A nanobody against CheW, substitution by substitution

A phenylalanine sits directly after a tryptophan in a loop of CheW, its flat, oily ring able neither to donate nor to accept an ordinary hydrogen bond. This chemotaxis protein from Noviherbaspirillum is our target, and our binder is a nanobody of 118 residues. Every structure and outcome here is a computational prediction, and none comes from an assay.

The target sequence is: MDSANSSREASAALSHTPQISPDRAARRARMRDFQTHLVDRMHAARSGADAHVNGLAVVIGGSRYLLDLKQAGEITTVGAITGVPLTADWFLGLSNLRGNLISIIDLARFQGGESTVIEKDSRVVAFAPALGFNCGLLVSRVLGLRNVAEMTLKNPAAAADNPPWLARHYVDQEAQDWTELDLSLITQDSRFLHVGS

The starting nanobody is: QVQLQESGGGLVQAGGSLRLSCAASGYSGPFFIMGWYRQAPGKEREFVAAIDFGGKTAYADSVKGRFTISRDNAKNTVYLQMNSLKPEDTAVYYCAAFQLGGKLYDYWGQGTQVTVSS

Predicted structure:
Amino acid sequence: MDSANSSREASAALSHTPQISPDRAARRARMRDFQTHLVDRMHAARSGADAHVNGLAVVIGGSRYLLDLKQAGEITTVGAITGVPLTADWFLGLSNLRGNLISIIDLARFQGGESTVIEKDSRVVAFAPALGFNCGLLVSRVLGLRNVAEMTLKNPAAAADNPPWLARHYVDQEAQDWTELDLSLITQDSRFLHVGS
Amino acid sequence: QVQLQESGGGLVQAGGSLRLSCAASGYSGPFFIMGWYRQAPGKEREFVAAIDFGGKTAYADSVKGRFTISRDNAKNTVYLQMNSLKPEDTAVYYCAAFQLGGKLYDYWGQGTQVTVSS
Repeated sequence: MDSANSSREASAALSHTPQISPDRAARRARMRDFQTHLVDRMHAARSGADAHVNGLAVVIGGSRYLLDLKQAGEITTVGAITGVPLTADWFLGLSNLRGNLISIIDLARFQGGESTVIEKDSRVVAFAPALGFNCGLLVSRVLGLRNVAEMTLKNPAAAADNPPWLARHYVDQEAQDWTELDLSLITQDSRFLHVGS
Repeated sequence: QVQLQESGGGLVQAGGSLRLSCAASGYSGPFFIMGWYRQAPGKEREFVAAIDFGGKTAYADSVKGRFTISRDNAKNTVYLQMNSLKPEDTAVYYCAAFQLGGKLYDYWGQGTQVTVSS
């Protein structure tokens, strides 16, 4: 059913019609399908039903990271954040997630980059409950799920100066770089544990 | 089990003073940050004042110069001296304590009512 004209006429009865409406409608439909399938695929991957998917792909500080699906918890939009003064600028504060307060971490800023700008595509990726930390990462975007087996592991010696929680580096089939972020190891980092300024 | 107990709230005339106290029990070490938040009816909870273990302080602009926060680390107790009180200071005042390191925990008291009459 092509309701682009019907959608435009319904919008004209209530609001204006955008310029390239059929192309915009197709893009919105693809984005809606992506987000719906992402939630379903993450549930399947966490349960082991989808064994070929093993990483959550996110953008932090303009760089691409992979999170282990057993370490990544719920993904949510960025709600209101209540600051906790006297903490480091990468510790953004507390946010209510379904009635529970969680700590929001700006990992880009933690690594010395620019503070993350919260925009429409920004998300919070909570740590999985098994990690025992009640916090989440502010990410610029969630890119979906990846199968790391389809990527090429880069030489570990080239990353020798990275902290242990930036474990492995990969190049995908489109020549994009990815960094594996190990949440279980970042919780052992002394800077991460001392949020005072 | 950690418990925060506020005291010192009440009714006071505008221009008057109150001193709030909050004692923490059930935790063997001092908290890194202790502080006060407040919530007026129909409004969101807002920050008032905080003090870290070393005595460094922070204040909301609306109370700076009128309120003074202090702490006694040996007693795990924080105090809020509120001077030159105004009717807009009327709220429930909540004590908060933050343990930073290991698991991140925030602890809250049940609140104490402060009412400033004109």

Numbering runs sequentially along each chain, without antibody conventions. Substitutions are always in the nanobody, within its three binding loops, CDR1 to CDR3. Each candidate is made from the best design so far, the incumbent, and compared with it.

Is Asp106→Leu an upgrade? The aspartate lies in CDR3 and has no known partner, because the starting nanobody cannot be placed reliably on CheW. The prediction is more of a sidegrade. Trading a negative charge for a hydrophobic side chain leaves the placement uncertain, and the starting design remains the incumbent.

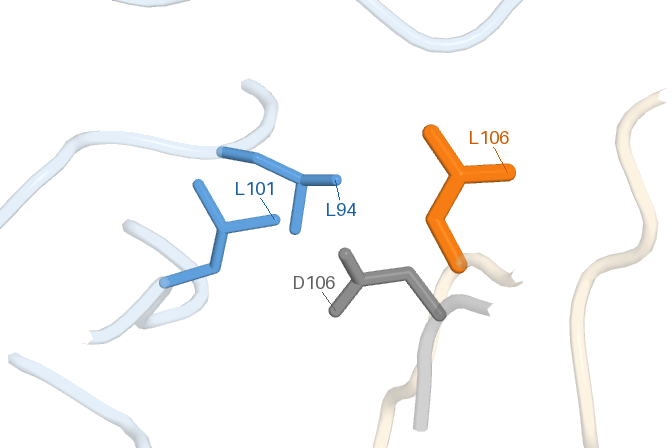
Asp106→Leu is shown with CheW's Leu94 and Leu101, with the old side chain gray, the new one orange and target residues blue. Each close-up shows one of several predicted models, with close polar atoms joined by dashes; a bond that most other predictions lack is treated as absent in the text.

How does Asp52→Arg + Thr57→Ala + Leu100→Ile compare with the incumbent? The first two positions are in CDR2 and the third in CDR3, all without established contacts. It probably underperforms. A charge reverses, a hydroxyl disappears and a branch moves closer to the backbone, but with no dependable pose we cannot say which matters.

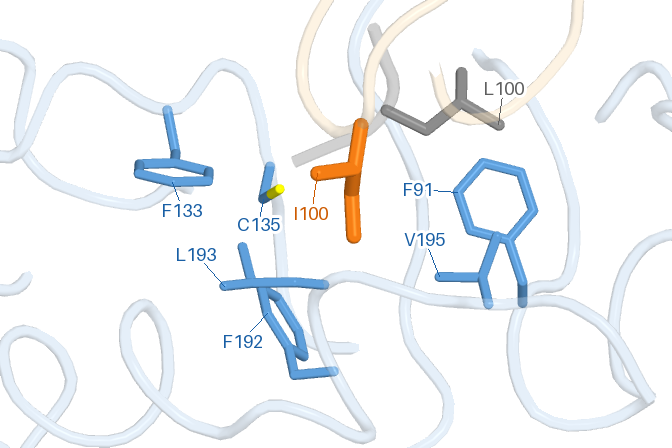
Leu100→Ile is shown with CheW's Phe91, Phe133 and Leu193, the old binder laid onto the new pose.

What does Lys56→Pro do to the favourability of binding? This CDR2 lysine has no assignable partner. Predicted favourability goes down, and the candidate finds no firm placement. Proline removes a long, charged side chain and restricts the backbone, and either might be the cost.

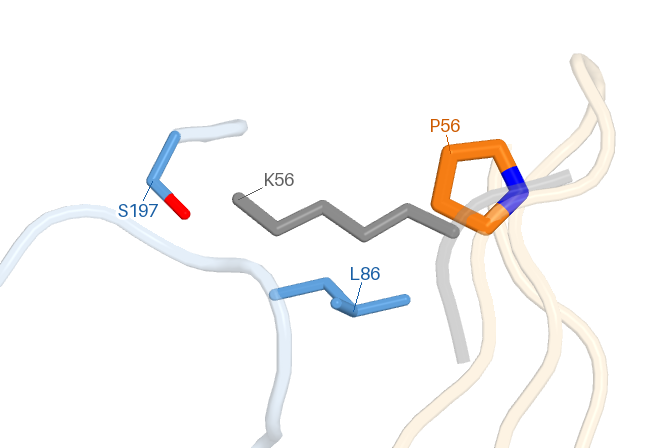
Lys56→Pro is shown with CheW's Leu86 and Ser197.

Does Phe98→Tyr leave predicted binding intact? What this CDR3 ring touches is so far unknown. No, it impairs it. The only addition is a hydroxyl, which can be costly to bury without a partner, though the pose is too uncertain to confirm that here.

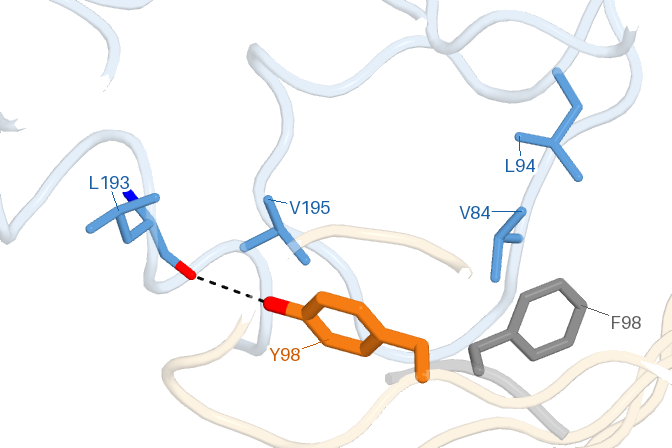
Phe98→Tyr is shown with CheW's Val84, Leu94, Leu193 and Val195.

Is Ala50→Leu + Gly102→Phe + Lys103→Thr + Leu104→Ala an upgrade? One position is in CDR2 and three run consecutively in CDR3, none with trustworthy contacts. No, it is a predicted downgrade. Two side chains grow and two shrink, yet no clear docking emerges to explain the loss.

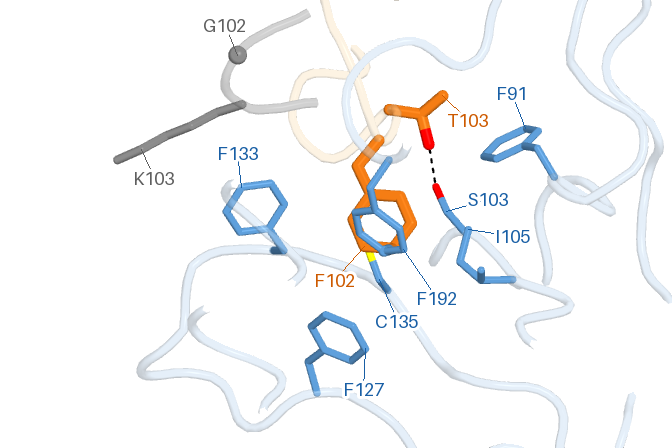
Gly102→Phe and Lys103→Thr are shown with CheW's Phe91, Phe133 and Phe192, the old binder laid onto the new pose.

How does Ala58→Ser measure up? We cannot yet locate this CDR2 methyl group against the target. The candidate probably falls short of the incumbent. Serine adds polarity with little bulk, so the position may prefer a nonpolar group, but there are no reliable contacts to check.

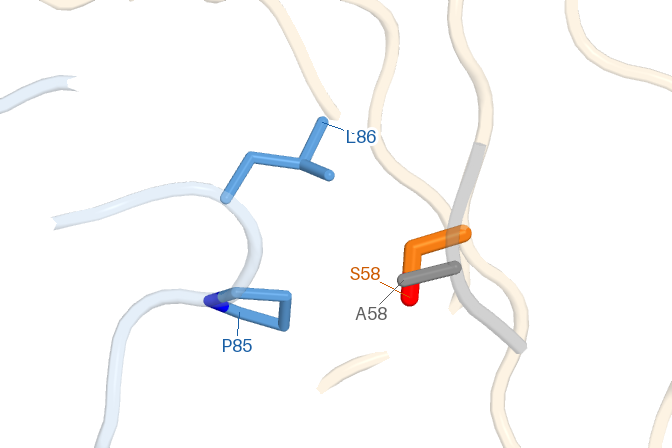
Ala58→Ser is shown with CheW's Pro85 and Leu86.

How does binding respond to Asp52→Leu + Lys56→Phe + Leu100→Phe + Leu104→Gln? These residues, two in CDR2 and two in CDR3, have no defined partners. Its computed favourability falls. Two charges give way to hydrophobic groups, but a greasier CDR2 does not settle the nanobody in this combination, and no single substitution can be blamed.

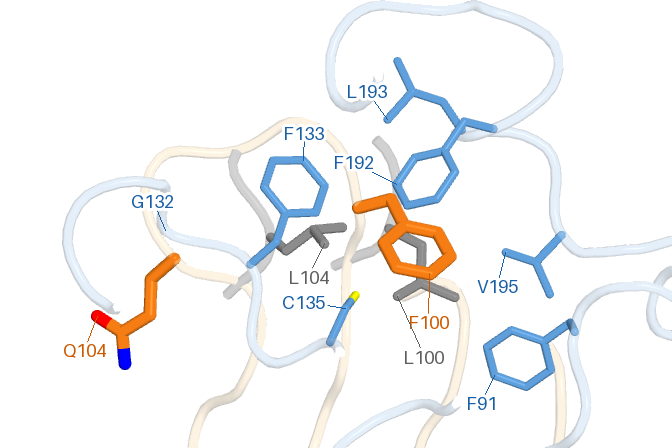
Leu100→Phe and Leu104→Gln are shown with CheW's Phe91, Phe133 and Leu193, the old binder laid onto the new pose.

Does Gly101→Lys + Gly102→Tyr + Lys103→Ser preserve binding? The incumbent offers no firm contacts for this stretch of CDR3. Yes, predicted binding is essentially untouched. Two flexible glycines gain large side chains and the positive charge moves along the loop, with the pose still unresolved. The incumbent stays.

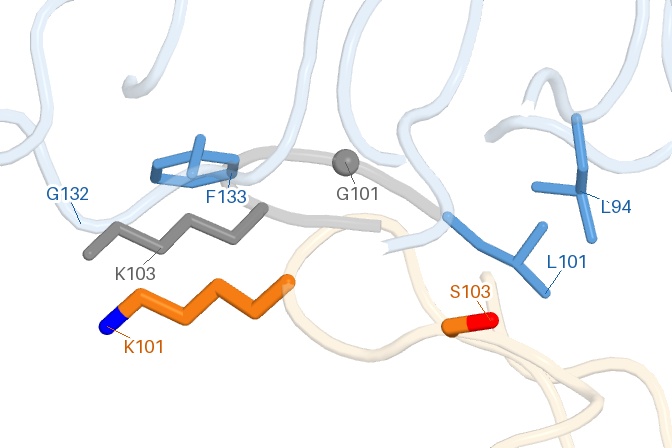
Gly101→Lys and Lys103→Ser are shown with CheW's Leu94, Leu101, Gly132 and Phe133, the old binder laid onto the new pose.

Is Ala58→Ile an upgrade? We return to the small CDR2 residue, its partner still unknown. No, the prediction is a downgrade, again without a credible placement. Since serine and isoleucine both lose to alanine, hydrophobicity alone seems insufficient, and size may matter too.

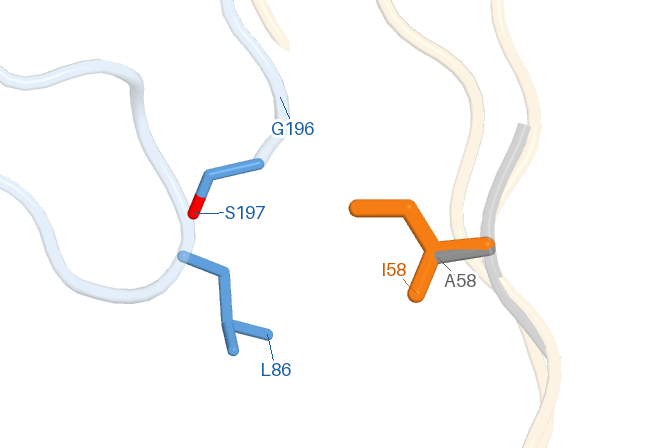
Ala58→Ile is shown with CheW's Leu86, Gly196 and Ser197, the old binder laid onto the new pose.

How does Ile51→Leu + Thr57→Ser + Asp106→Lys fare against the incumbent? Neither the CDR2 pair nor the CDR3 aspartate has a settled contact. It probably does worse. Two conservative substitutions accompany a charge reversal, and the uncertain structure cannot separate their effects.

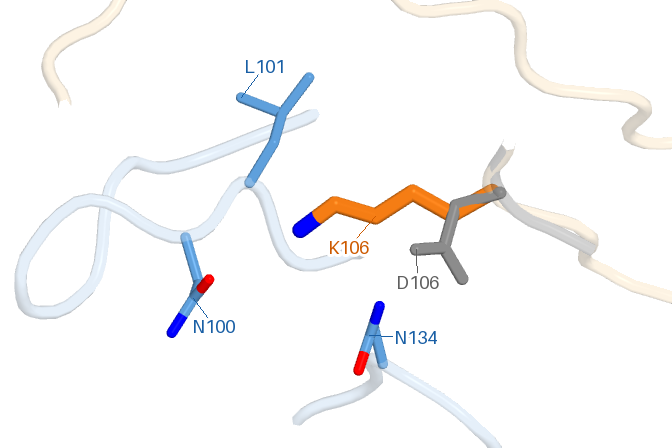
Asp106→Lys is shown with CheW's Asn100, Leu101 and Asn134, the old binder laid onto the new pose.

What happens to binding with Ile33→Ser + Ala50→Glu + Ile51→Leu + Phe98→Trp? These positions span all three loops, and their partners are undetermined. Predicted favourability drops. Two nonpolar residues become polar or charged and a ring grows, but no dependable interface appears to tell us why this hurts.

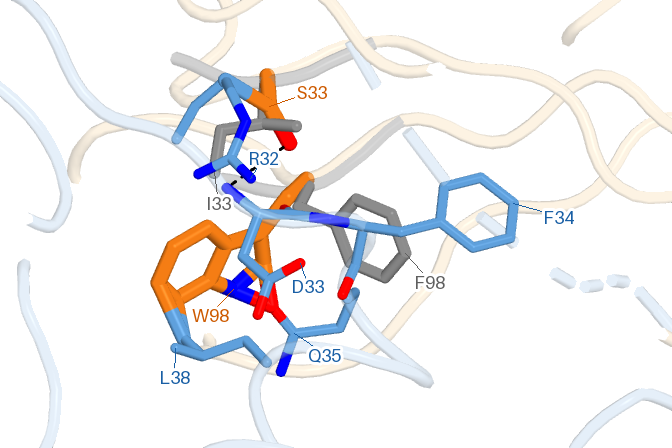
Ile33→Ser and Phe98→Trp are shown with CheW's Arg32, Phe34 and Leu38, the old binder laid onto the new pose.

Does Ile33→Met + Ile51→Asp + Phe98→Pro + Leu100→Gln leave binding intact? All four original residues are hydrophobic, with no assigned contacts. No, it is expected to impair binding, and the placement stays doubtful. Position 51 usually points into a nanobody's core, so an aspartate there might disturb the fold, although that is only one possibility.

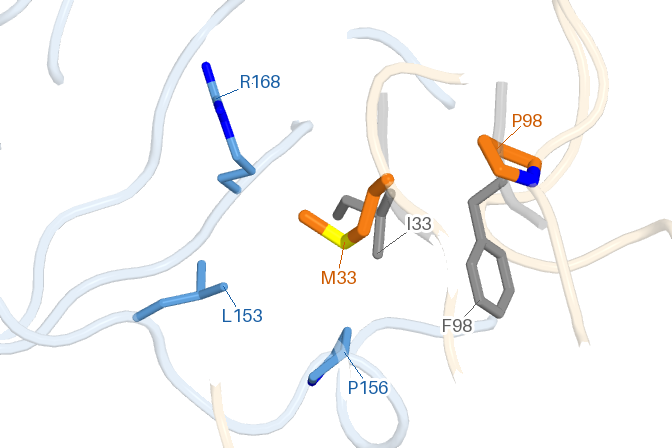
Ile33→Met and Phe98→Pro are shown with CheW's Leu153, Pro156 and Arg168, the old binder laid onto the new pose.

Is Lys56→Arg + Leu100→Tyr + Lys103→Arg + Leu104→Pro an upgrade? The CDR2 lysine and the three CDR3 residues have no identifiable partners. Yes, it is a large predicted upgrade, and the nanobody now has a defined pose. Arg56 lies against CheW's Leu86, and Tyr100 against its His194. Arg103 hydrogen-bonds to the target backbone at Leu131 and Gly132 and rests on its Phe133, while Pro104 makes no lasting contact.

Arginine keeps lysine's charge but ends in a flat group that can both pack and donate several hydrogen bonds. Tyrosine supplies a broad ring, and proline may steady the loop. These are plausible contributions, but the credit belongs to the set, and all four are carried into the new incumbent.

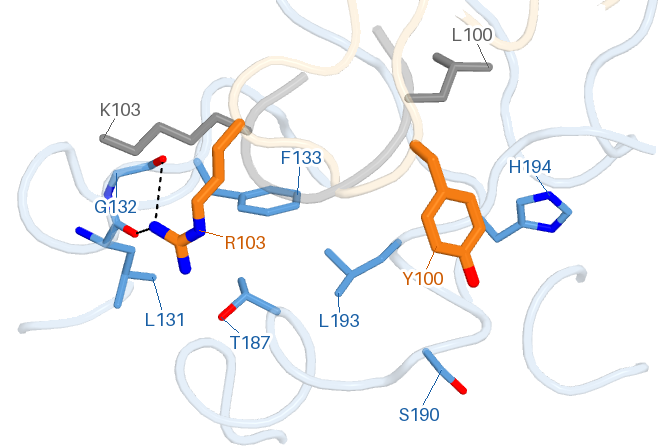
Leu100→Tyr and Lys103→Arg are shown with CheW's Leu131, Gly132, Phe133 and His194.

How does Asp106→Leu compare with this incumbent? The aspartate now presses against CheW's hydrophobic Leu94. The candidate probably outperforms the incumbent by a wide margin, and replaces it. Leu106 itself only grazes the target's Thr82, Leu94 and Leu101, but the pose shifts. The nanobody's Ala50 gains CheW's Pro85, and its Phe98 and Tyr100 both reach CheW's Phe91, the loop phenylalanine we began with. In exchange, Tyr100 leaves the target's His194, Arg103 stops packing on its Phe133, and the nanobody's Gly101 loses a backbone hydrogen bond to its Leu193.

The likely reason is that removing a charge from an oily surface lets the whole interface reseat. The same substitution made little difference in the starting design, so its value seems to depend on the residues that first establish a pose.

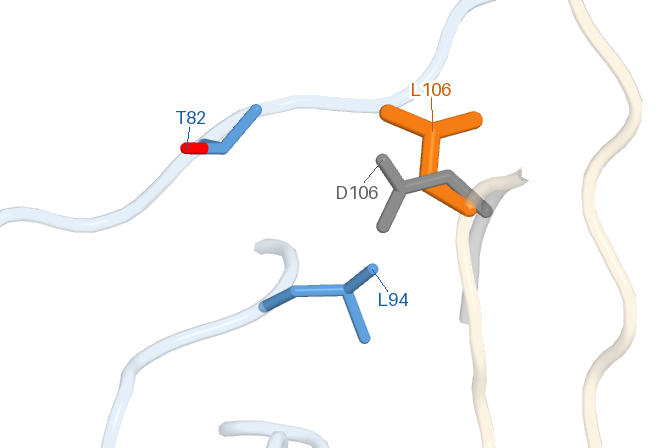
Asp106→Leu is shown with CheW's Thr82 and Leu94, the old binder laid onto the new pose.

How is the favourability of binding affected by Pro30→Ser + Phe32→Leu + Gly102→Pro? In CDR1, Pro30 has no steady partner and Phe32 lies on CheW's Val195 and Gly196. In CDR3, Gly102 forms a backbone-to-backbone hydrogen bond with the target's Asn134. Predicted favourability goes up, and all three substitutions enter the incumbent.

Ser30 also stays clear of the target, and Leu32 only brushes the residues its predecessor packed against. Pro102 keeps the hydrogen bond and adds contact with CheW's Phe133. Proline rings often sit well on aromatic ones, but this candidate alone cannot show that the new contact causes the gain.

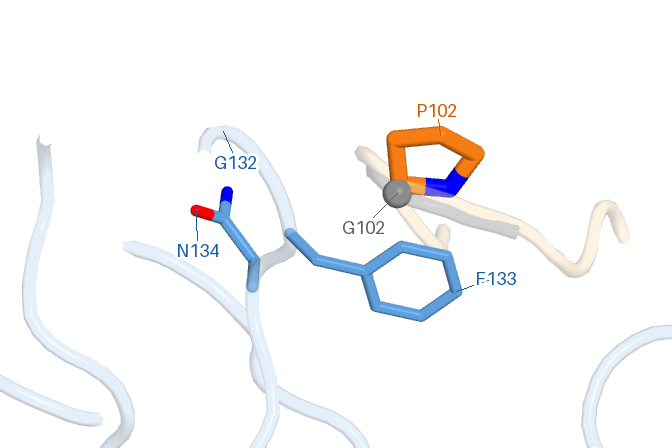
Gly102→Pro is shown with CheW's Gly132, Phe133 and Asn134.

Does Ile51→Tyr + Thr57→Ser + Ala58→Gly + Gly101→Leu leave binding intact? In CDR2, Ala58 packs against CheW's Leu86, which Ile51 and Thr57 merely skim. In CDR3, Gly101 lightly touches the target's Phe133. No, predicted binding is severely impaired, and the incumbent stands.

Tyr51, Ser57 and Gly58 all make only glancing contact with Leu86. Yet the nanobody's new Leu101 packs on CheW's Phe133 and Leu193, and its Ala50, Arg103 and Pro104 pick up the target's Leu86, Asn134 and Leu101, respectively. These additions do not explain the loss. Removing the methyl at 58 may cost a good fit, in keeping with the earlier preference for alanine, or the bulkier residues may cause strain. The four substitutions cannot be judged separately.

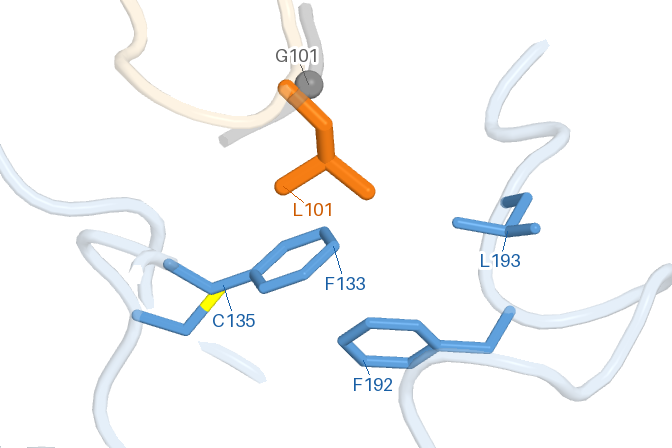
Gly101→Leu is shown with CheW's Phe133, Cys135, Phe192 and Leu193.

Is Pro102→Gly an upgrade? The proline rests on CheW's Phe133 and shares a backbone hydrogen bond with its Asn134. No, it is predicted to be more of a sidegrade, so proline stays. Glycine gives up the packing but keeps the hydrogen bond, which needs no side chain. The proline ring therefore seems dispensable, and the earlier gain probably owes more to the CDR1 pair, though their contacts do not show why.

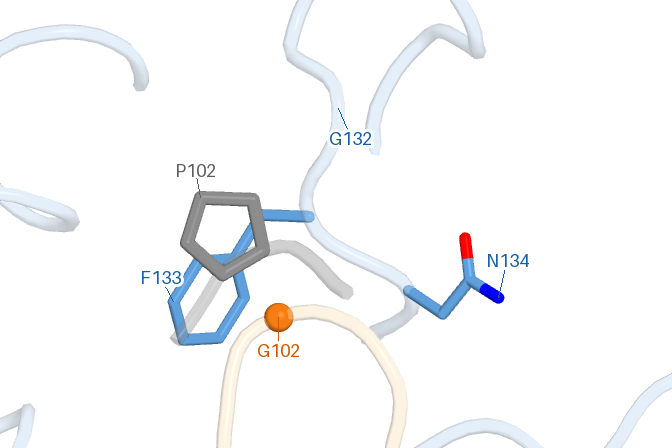
Pro102→Gly is shown with CheW's Gly132, Phe133 and Asn134.

How does Phe98→Ile compare with the incumbent? This CDR3 ring packs against CheW's Val84, Phe91 and Leu94. The candidate probably underperforms, and by a lot. Isoleucine keeps only Val84, and the damage spreads. The nanobody's Tyr100 loses its packing on CheW's Leu193 and its hydrogen bond to the backbone of CheW's Phe192, while its Tyr105 comes away from the target's Leu101.

A shorter, branched side chain apparently cannot span this patch or hold the rest of CDR3 in place. Tyrosine also did worse here in the starting design, as did combinations containing tryptophan or proline, so the preference may be for phenylalanine's particular shape and lack of polarity.

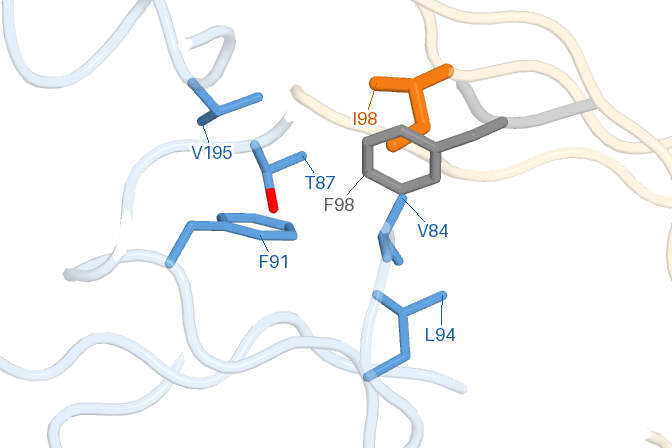
Phe98→Ile is shown with CheW's Val84, Phe91 and Leu94.

The best design overall thus carries Pro30→Ser + Phe32→Leu + Lys56→Arg + Leu100→Tyr + Gly102→Pro + Lys103→Arg + Leu104→Pro + Asp106→Leu. It is predicted to bind far better than the start, with a confidently modelled interface.

Its sequence is: QVQLQESGGGLVQAGGSLRLSCAASGYSGSFLIMGWYRQAPGKEREFVAAIDFGGRTAYADSVKGRFTISRDNAKNTVYLQMNSLKPEDTAVYYCAAFQYGPRPYLYWGQGTQVTVSS

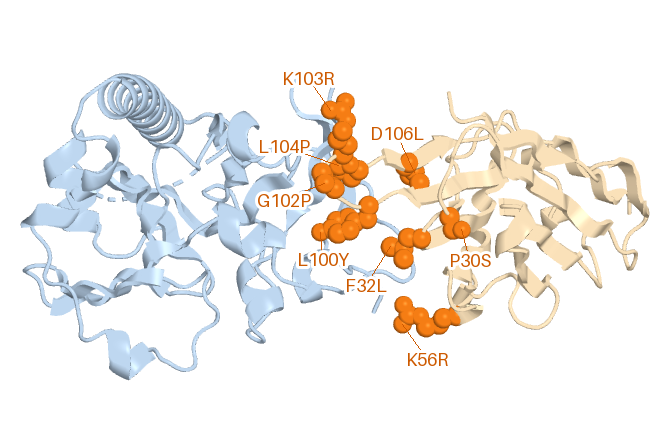
The whole final complex is shown with CheW pale blue, the nanobody pale orange and the side chains that differ from the start as orange spheres.

What, then, does CheW want from a binder? The predictions favor a closely fitted, largely hydrophobic CDR3. Phenylalanine at 98, the best-supported single requirement, covers the target's Val84, Phe91 and Leu94. Tyrosine at 100 packs on CheW's Phe91, Leu193 and Val195 and hydrogen-bonds to its Phe192 backbone. The nanobody's Pro104 meets the target's Leu94 and Ile102, and its Tyr105 meets the target's Leu101. At 102, proline and glycine both preserve the backbone bond to CheW's Asn134.

The target's Pro85 and Leu86 provide another anchor. The nanobody's framework Phe47 and its Ala50 rest on the proline, while its Ile33, Arg56 and Ala58 gather around the leucine. Arginine at 56 also hydrogen-bonds to the Leu86 backbone and to CheW's terminal Ser197, which suggests a role for a long hydrogen-bond donor.

The predictions favor keeping alanine at 58 and, once the pose is established, leucine at 106. They argue against aspartate beside CheW's Leu94, proline at 56, replacing the ring at 98, and adding bulk merely to gain contacts.